Client: How does a small helical protein cover a patch of aromatic and aliphatic side chains when charged residues lie all around it? That is the problem posed by the essential protein Yae1 N-terminal domain-containing protein from Methanocella.

The target sequence: MAEGDGQYLRKYVEGFKDALAGAALELQKNEHKDWGVQGYGAFYENKSTGISIRQGEERGYDEGMKDAYATIGQDLRDHEFKEYSVEDYGALYRNVSREIGDCLNCENIGSEKGCKAGMTIWCPRLLETLKDRP

The starting 77-residue minibinder: MSTKEELKKIMEKYDDDSLDKAFEIFLKADSKEEKIKVLNLFKKVIKEVKLYENKDRYFKAKQLIFYMKFGILVEYP

Computed backbone of the complex, before any changes:
Amino acid sequence: MAEGDGQYLRKYVEGFKDALAGAALELQKNEHKDWGVQGYGAFYENKSTGISIRQGEERGYDEGMKDAYATIGQDLRDHEFKEYSVEDYGALYRNVSREIGDCLNCENIGSEKGCKAGMTIWCPRLLETLKDRP
Amino acid sequence: MSTKEELKKIMEKYDDDSLDKAFEIFLKADSKEEKIKVLNLFKKVIKEVKLYENKDRYFKAKQLIFYMKFGILVEYP
């Protein structure tokens, strides 16, 4: 089935990537100076909770976005490393989102030799998982 | 050598391959539960070796933690 595991996972990864990109932009702007890291954590947890999962082709995308916001929310609420600013977390998530996008673009082009050598080591793992498409 | 001791040795040395080696240990774990254990051990190790004293290394380790979380979500939905 063409919409099986491979298509779901591609959509999931896209949703996850897009949520990271959106959160990264918001965190780097840091328009809510009074929220702090944990205030933004609560904000993203609420955003995740508020996502309704559409059925059909968009289910993967919505679940990926929901999971990304939940992960970001938990990470910020934990704030294990006190020296990180709101903007530092934003930079982290921007870089992760960009690397996911680069990885997916490499797969879509179909040229692993042409892909950037500096891609993260998890990218081959992700592409291998996506190869299980029908 | 225990998984924690191996991770600690890798992160104390911290050469160009250290994050790759840590991620390989994570990938070799055979189940969701074992991968979560490696993730938690990695978090503990980077605190013990005071990785936060090097901003660039700490940033990259934090990214790896996020990739481990992502990997678990993708592999074990």

Consultant: Its fourth helix lies along that patch, with the second and third helices at the edges. All structures and binding effects here are computed, and only experiments could confirm them. Substitutions are in the binder, and the contact partners I name are the target's.

Client: Gln63 touches Leu92 and hydrogen-bonds to Asn95 and Glu99. Will Gln63Asn let the binder engage the target more strongly?

Consultant: No, about as strongly, by prediction. The shorter amide keeps Leu92 and Asn95 but misses Glu99, suggesting that this neutral hydrogen bond adds little.

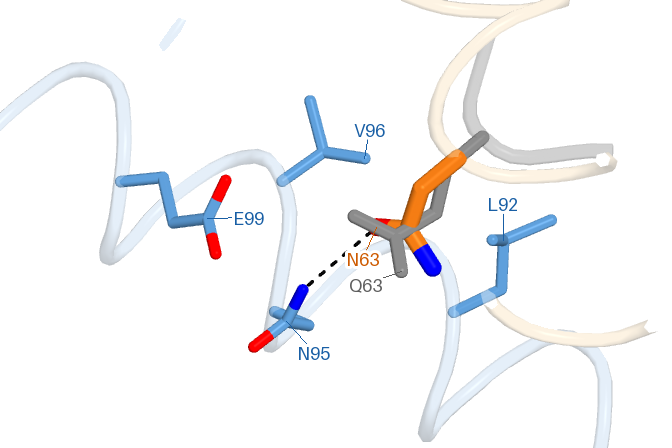
Gln63Asn near target Leu92, Asn95 and Glu99, with the old side chain gray, the new one orange and target residues blue. Each close-up shows one of several predicted models, with close polar atoms joined by dashes; the text counts only contacts that most of the models share.

Client: Phe66 nestles among Phe16, Leu20, Thr71, Tyr93 and Val96. Is Phe66Ala worth pursuing?

Consultant: No, it is predicted to bind worse. Alanine reaches only Val96, and a methyl group probably leaves too much of this hydrophobic hollow empty.

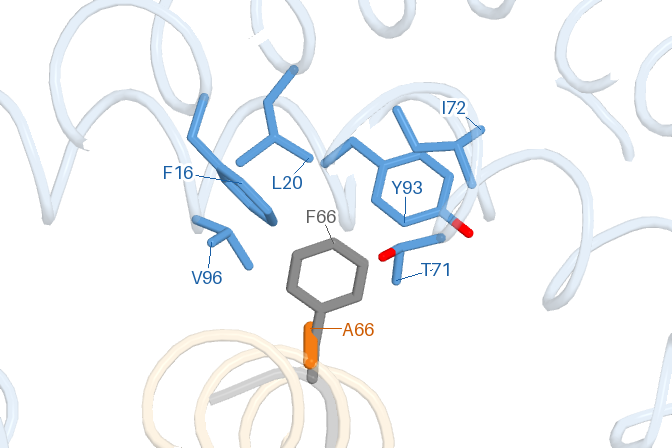
Phe66Ala with target Phe16, Leu20, Tyr93 and Val96.

Client: Lys43, in the third helix, has no lasting contact. Does Lys43Ser improve on the starting design?

Consultant: No, predicted binding declines. Serine makes no contact either, and binder Phe66 slips off Phe16. The local contacts don't explain the drop.

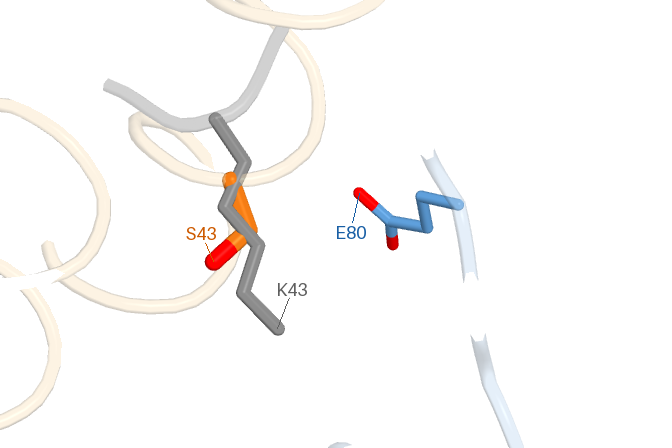
Lys43Ser near target Glu80.

Client: Phe23 rests on Ile121 and Trp122, Lys47 pairs with Glu80, and Phe66 occupies its hollow. Is binding enhanced by Phe23Leu + Lys47Ile + Phe66Leu?

Consultant: No, it is predicted to be essentially unaltered, so the starting design stays. Leu23 moves to Arg125, and Leu66 keeps Tyr93 and Val96. Ile47 lets go of Glu80, but binder Lys43 takes over the salt bridge, which may compensate.

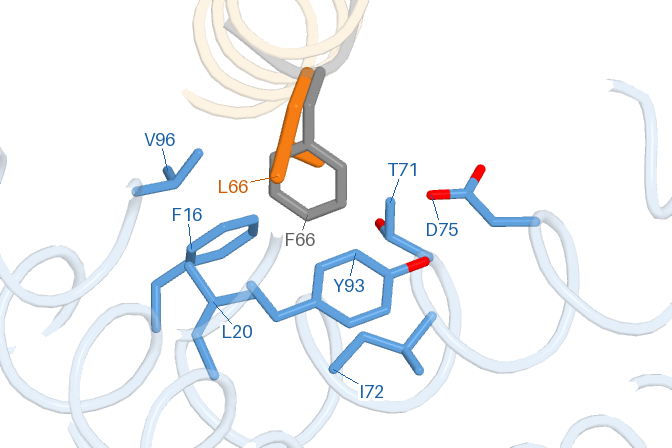
Phe66Leu with target Phe16, Tyr93 and Val96.

Client: Phe59 covers Tyr84, Ala91 and Leu92, while Phe70 meets Val13, Phe16, Trp122 and Leu126. Could Phe59Trp + Phe70Tyr cost the binder some grip?

Consultant: Yes, the modelled grip loosens greatly, and the binder shifts position. Trp59 keeps only Tyr84. Tyr70 leaves Val13, Phe16 and Leu126 and hydrogen-bonds to Asp75. Its hydroxyl may be unwelcome in that nonpolar pocket, though the bulkier tryptophan could also be responsible.

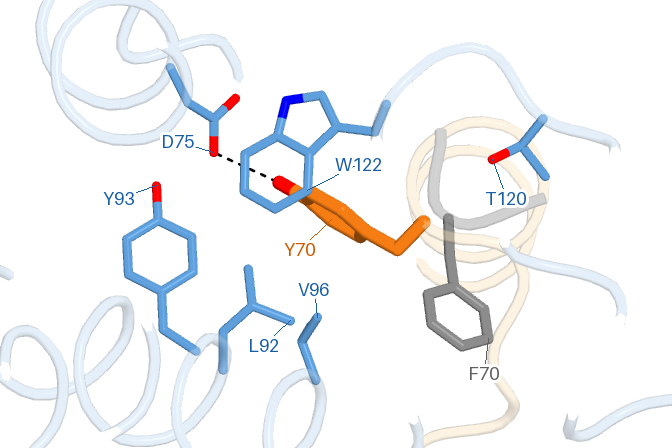
Phe70Tyr with target Asp75, Leu92, Val96 and Trp122, the old binder overlaid on the new pose.

Client: Lys47 pairs with Glu80, Gln63 bonds to Asn95 and Glu99, and Phe66 sits in the hollow. Will Lys47Asn + Gln63Lys + Phe66Leu strengthen engagement?

Consultant: Yes, it is predicted to be stronger, making this the best design so far. Lys63 forms a salt bridge with Glu99, keeps Asn95 and lies across Leu92 and Val96. Leu66 holds Tyr93 and Val96, and binder Lys43 replaces residue 47 at Glu80. Lysine's greasy stem and charged tip plausibly suit position 63, but its contribution isn't isolated.

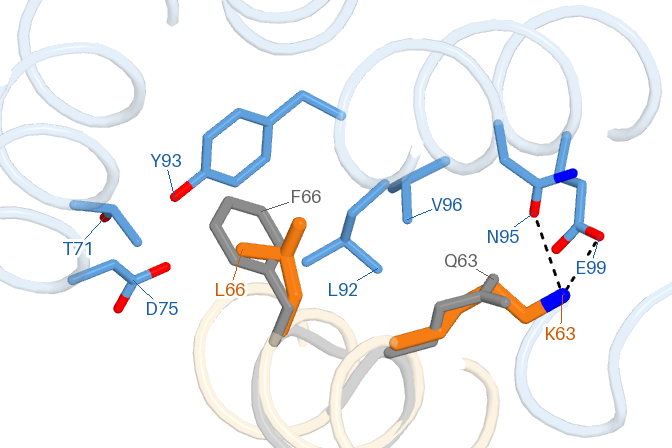
Phe66Leu + Gln63Lys with target Leu92, Tyr93, Asn95, Val96 and Glu99.

Client: On that design, Tyr58 leans on Phe81 and Tyr84, and Leu73 grazes Tyr12, Phe16, Asp67 and Thr71. Is Tyr58Val + Leu73Met worth pursuing?

Consultant: Not for binding, which is predicted to be unchanged. Valine reaches the same rings and methionine remains peripheral, so position 58 apparently needn't be aromatic.

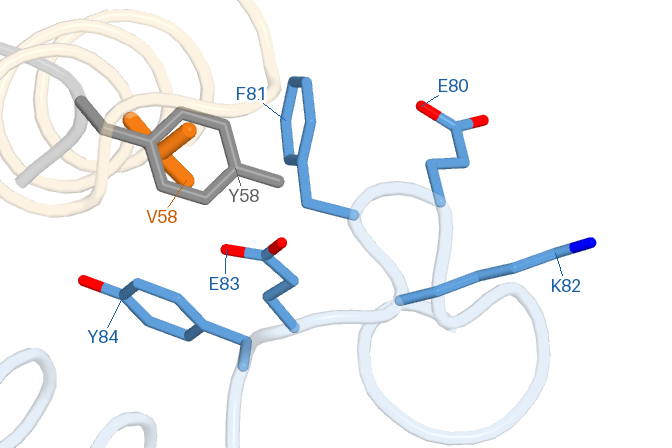
Tyr58Val with target Phe81 and Tyr84.

Client: Lys43 now pairs with Glu80, Val74 touches Leu9, Tyr12 and Thr129, and Pro77 brushes Arg133. Does Lys43His + Val74His + Pro77Asp improve on the best design so far?

Consultant: No, predicted binding declines sharply. His43 trades the salt bridge for a hydrogen bond, His74 loses Thr129, and Asp77 finds no partner. Binder Phe70 also leaves Ile100 and Leu126. A polar ring at 74 may disturb the neighboring packing, though the weaker pairing at 43 could matter too.

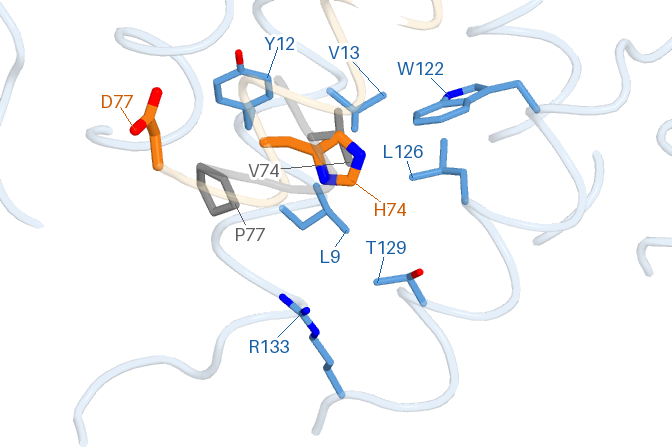
Val74His + Pro77Asp with target Leu9, Tyr12, Thr129 and Arg133.

Client: Lys62 lies against Phe81, Tyr84, Tyr89 and Leu92, and Gly71 makes no regular contact. Is binding enhanced by Lys62Glu + Gly71Phe?

Consultant: Yes, enhanced in the prediction, and both are carried forward. Phe71 settles against Trp122, Arg125 and Leu126, while Glu62 keeps Phe81 and Leu92. The likeliest gain is the ring burying surface that glycine left open, although it isn't tried alone.

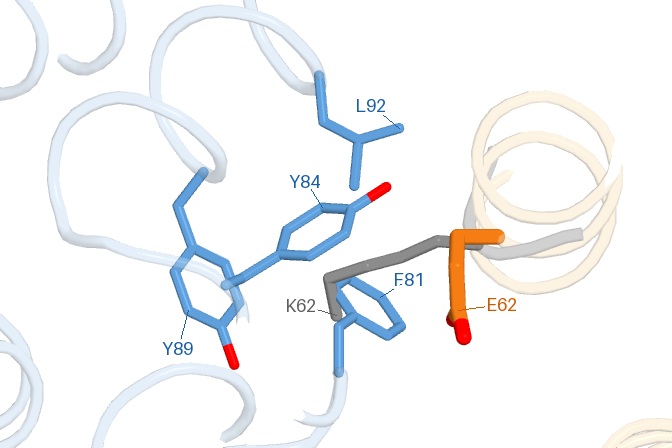
Lys62Glu with target Phe81, Tyr84, Tyr89 and Leu92.

Client: Leu19, in the second helix, doesn't reliably touch the target. Could Leu19Lys cost any grip?

Consultant: Yes, the modelled grip loosens. Lysine finds no partner either, yet binder Lys69 loses Glu80 and other contacts rearrange. Perhaps leucine supports the binder's own fold, but the contacts give no direct explanation.

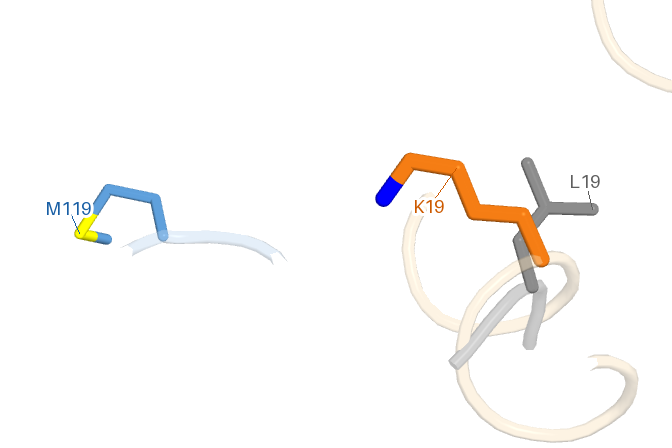
Leu19Lys near target Met119.

Client: Phe59 touches Ala91, Leu92 and Asn95, Lys60 has no partner, and Glu62 meets Phe81 and Leu92. Will Phe59Tyr + Lys60Tyr + Glu62Lys strengthen engagement?

Consultant: No, predicted strength is about the same. Tyr59 hydrogen-bonds to Asn95, Tyr60 skims Ile121, and Lys62 pairs with Glu83, while binder Tyr58 loses Tyr84 and the Lys82 backbone. Gains and losses may cancel.

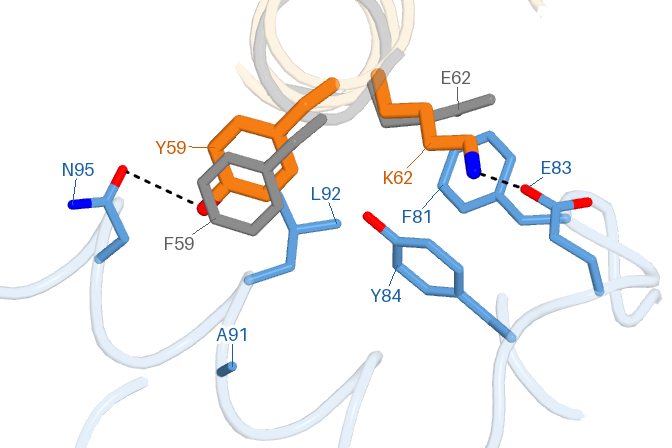
Phe59Tyr + Glu62Lys with target Phe81, Glu83, Leu92 and Asn95.

Client: With Phe59 still on Ala91, Leu92 and Asn95, Lys69 pairs with Asp75 and Glu80, and Glu75 with Arg125. Is Phe59Leu + Lys69Arg + Glu75Arg worth pursuing?

Consultant: No, it is predicted to bind far worse. Leu59 touches only Tyr84, and Arg69 keeps Asp75 but loses Glu80. Arg75 gives up the Arg125 salt bridge and sits beside Arg133, bonding to its backbone. Repulsion between those arginines is a plausible cause, though not a separable one.

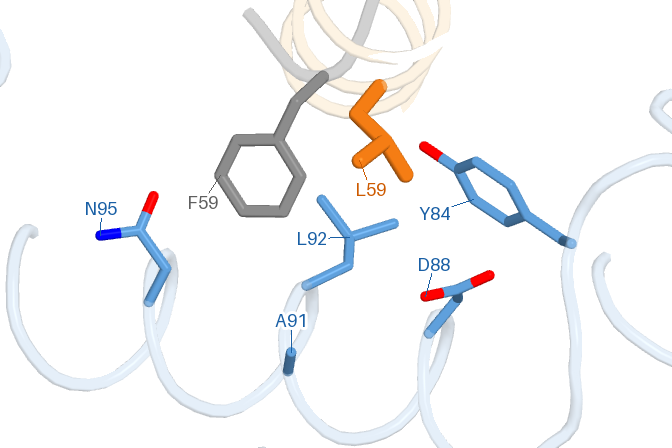
Phe59Leu with target Tyr84, Ala91, Leu92 and Asn95.

Client: Asp20 touches Ile121 and bonds to the Thr120 backbone, and Leu27 meets Arg125. Tyr67 lies on Val96 and Trp122 and bonds to Glu99. Does Asp20Met + Leu27Ile + Tyr67Phe improve binding?

Consultant: No, predicted binding declines. Ile27 keeps Arg125 and Phe67 adds Ile100, but neither Met20 nor Phe67 can make its predecessor's side-chain hydrogen bond. Those losses may contribute, although I can't apportion the effect.

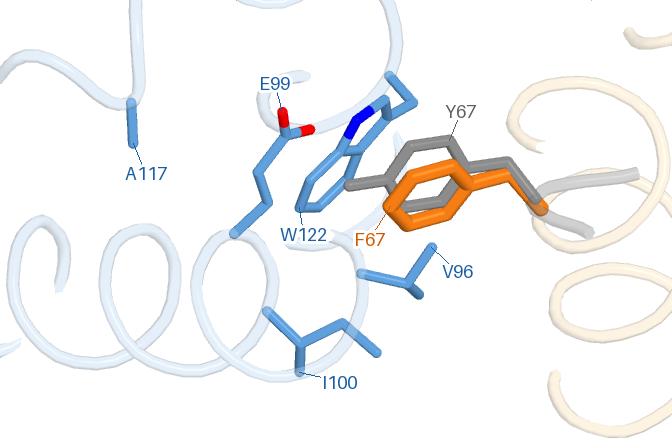
Tyr67Phe with target Val96, Glu99, Ile100 and Trp122.

Client: Tyr67 has those same partners, and Phe70 touches Val13, Phe16, Ile100 and Leu126. Is binding enhanced by Tyr67Met + Phe70Leu?

Consultant: No, it is essentially unaltered in the prediction. Met67 rests on Ile100 and Trp122, and Leu70 keeps only Phe16. Sizeable nonpolar side chains seem adequate here. The Glu99 hydrogen bond looks dispensable, which casts suspicion on Asp20Met in the previous trial.

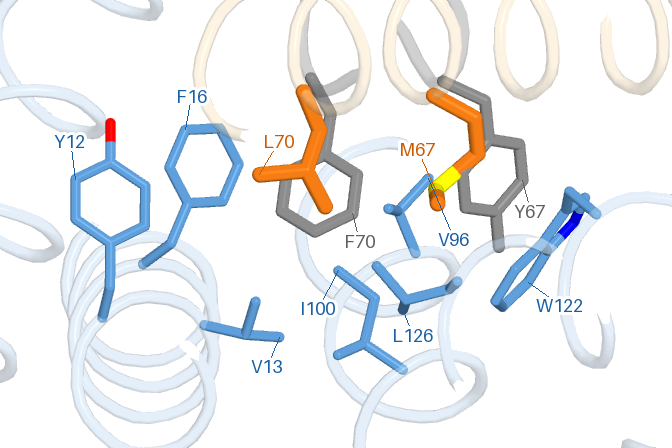
Tyr67Met + Phe70Leu with target Phe16, Ile100 and Trp122.

Client: Glu62 sits against Phe81 and Leu92. Could Glu62Ala cost some grip?

Consultant: No, the modelled grip tightens, and this becomes the best design so far. Alanine keeps both partners. It probably spares the cost of holding a carboxylate against nonpolar surface, and it also favors a helix.

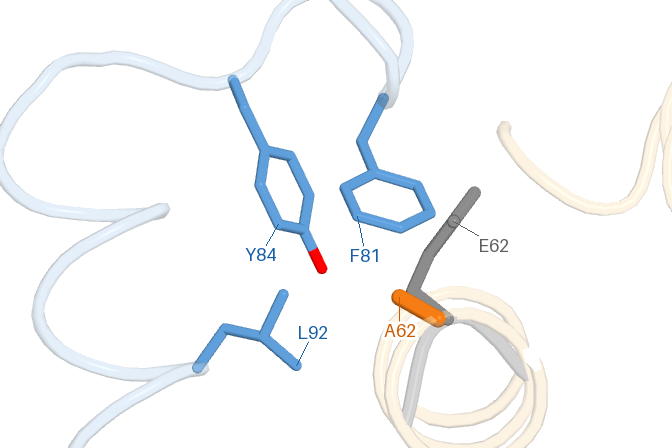
Glu62Ala with target Phe81, Tyr84 and Leu92.

Client: Leu27 rests on Arg125. Will Leu27Ile alone strengthen engagement?

Consultant: No, it is predicted to bind about as strongly. Isoleucine makes the same contact, so this edge seems indifferent to where the side chain branches.

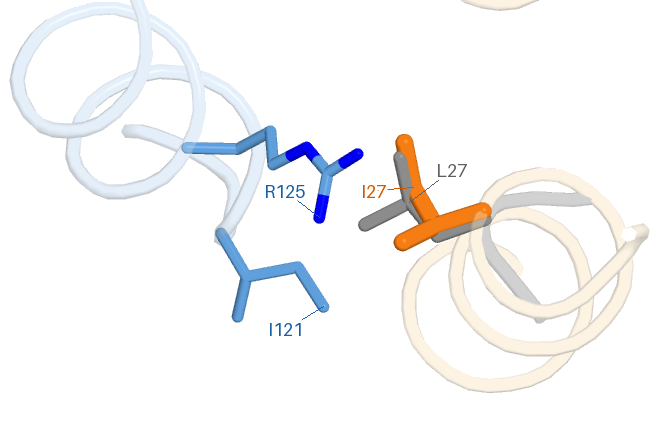
Leu27Ile with target Ile121 and Arg125.

Client: Lys69 pairs with Asp75 and Glu80, and Phe70 covers Val13, Phe16 and Leu126. Is Lys69Arg + Phe70Thr worth pursuing?

Consultant: No, it is predicted to bind worse. Arginine preserves the salt bridges, whereas threonine hardly reaches Phe16. Since leucine was tolerated at 70, threonine may be too small and polar. Still, Arg69 appears in both this and an earlier losing trial, so it isn't cleared.

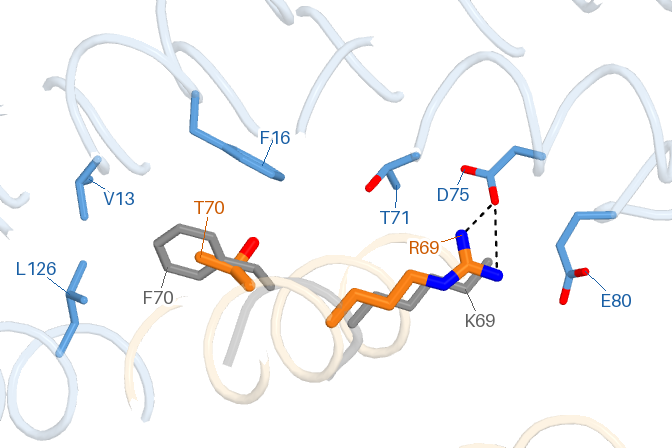
Lys69Arg + Phe70Thr with target Val13, Phe16, Asp75, Glu80 and Leu126.

Client: Phe59 lies over Ala91, Leu92 and Asn95, and Glu75 pairs with Arg125. Does Phe59Asn + Glu75Leu improve on the best design so far?

Consultant: No, predicted binding is on a par. Asn59 hydrogen-bonds to Tyr84 and Leu75 touches Thr129. Neither the ring nor the salt bridge seems essential, so Glu75Arg's added positive charge becomes a likelier cause of that earlier large drop.

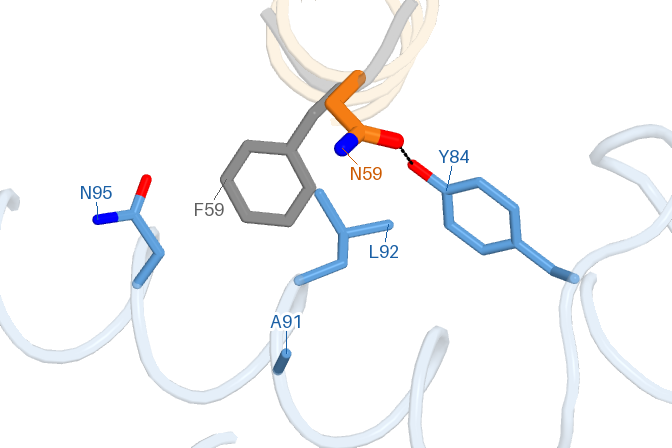
Phe59Asn with target Tyr84, Ala91, Leu92 and Asn95.

Client: Leu66 touches Tyr93 and Val96, Tyr67 meets Val96, Trp122 and Glu99, and Pro77 brushes Arg133. Is binding enhanced by Leu66Val + Tyr67Met + Pro77Gln?

Consultant: No, the prediction is essentially unaltered. Val66 adds Phe81 and Leu92, Met67 rests on Ile100 and Trp122, and Gln77 reaches Tyr8, Leu9 and Tyr12. Losing the hydrogen bonds from binder Tyr67 to Glu99 and Lys63 to Asn95 may offset those gains.

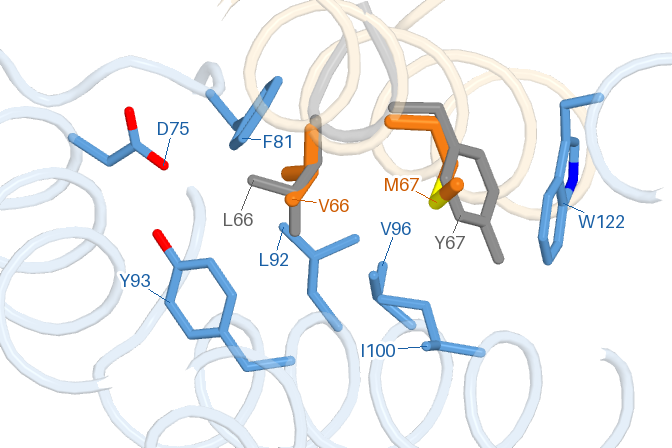
Leu66Val + Tyr67Met with target Phe81, Leu92, Tyr93, Ile100 and Trp122.

Client: Which design comes out best overall?

Consultant: The one carrying Lys47Asn + Lys62Ala + Gln63Lys + Phe66Leu + Gly71Phe. It is predicted to bind far better than the starting design, with a confidently modelled interface.

Its sequence: MSTKEELKKIMEKYDDDSLDKAFEIFLKADSKEEKIKVLNLFKKVINEVKLYENKDRYFKAAKLILYMKFFILVEYP

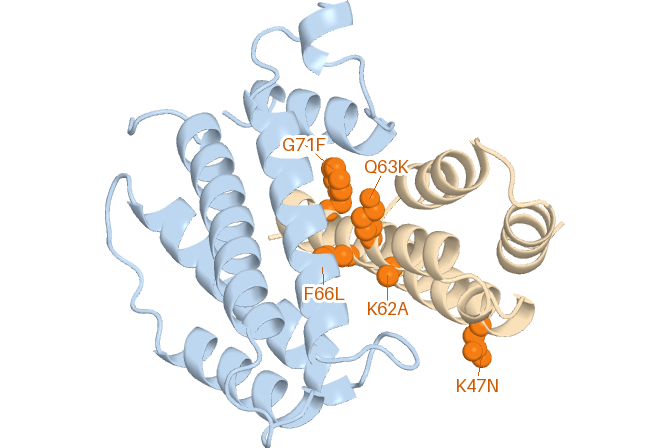
The final complex, with the target pale blue, the binder pale orange and side chains that differ from the start as orange spheres.

Client: So what does this target want from a binder?

Consultant: The predictions favor a largely nonpolar face on the fourth helix. That means alanine rather than glutamate at 62 against Phe81 and Leu92, and a hydrophobe larger than alanine at 66 against Tyr93 and Val96. They favor tyrosine or methionine at 67 against Trp122, phenylalanine or leucine at 70 against Phe16, phenylalanine at 71 against Trp122, Arg125 and Leu126, and valine at 74 against Leu9 and Tyr12.

Around that face, they favor lysines facing the target's acids: 63 for Glu99, 69 for Asp75 and Glu80, and 43 for Glu80. Binder positions 27, 58 and 59 look more forgiving, while Leu19 and probably Asp20 are best kept.

Avoid alanine at 66, serine at 43 and lysine at 19, each predicted to weaken binding on its own. Be wary too of hydroxyl-bearing residues at 70, histidine at 74 and positive charge at 75, though that evidence comes only from combined substitutions.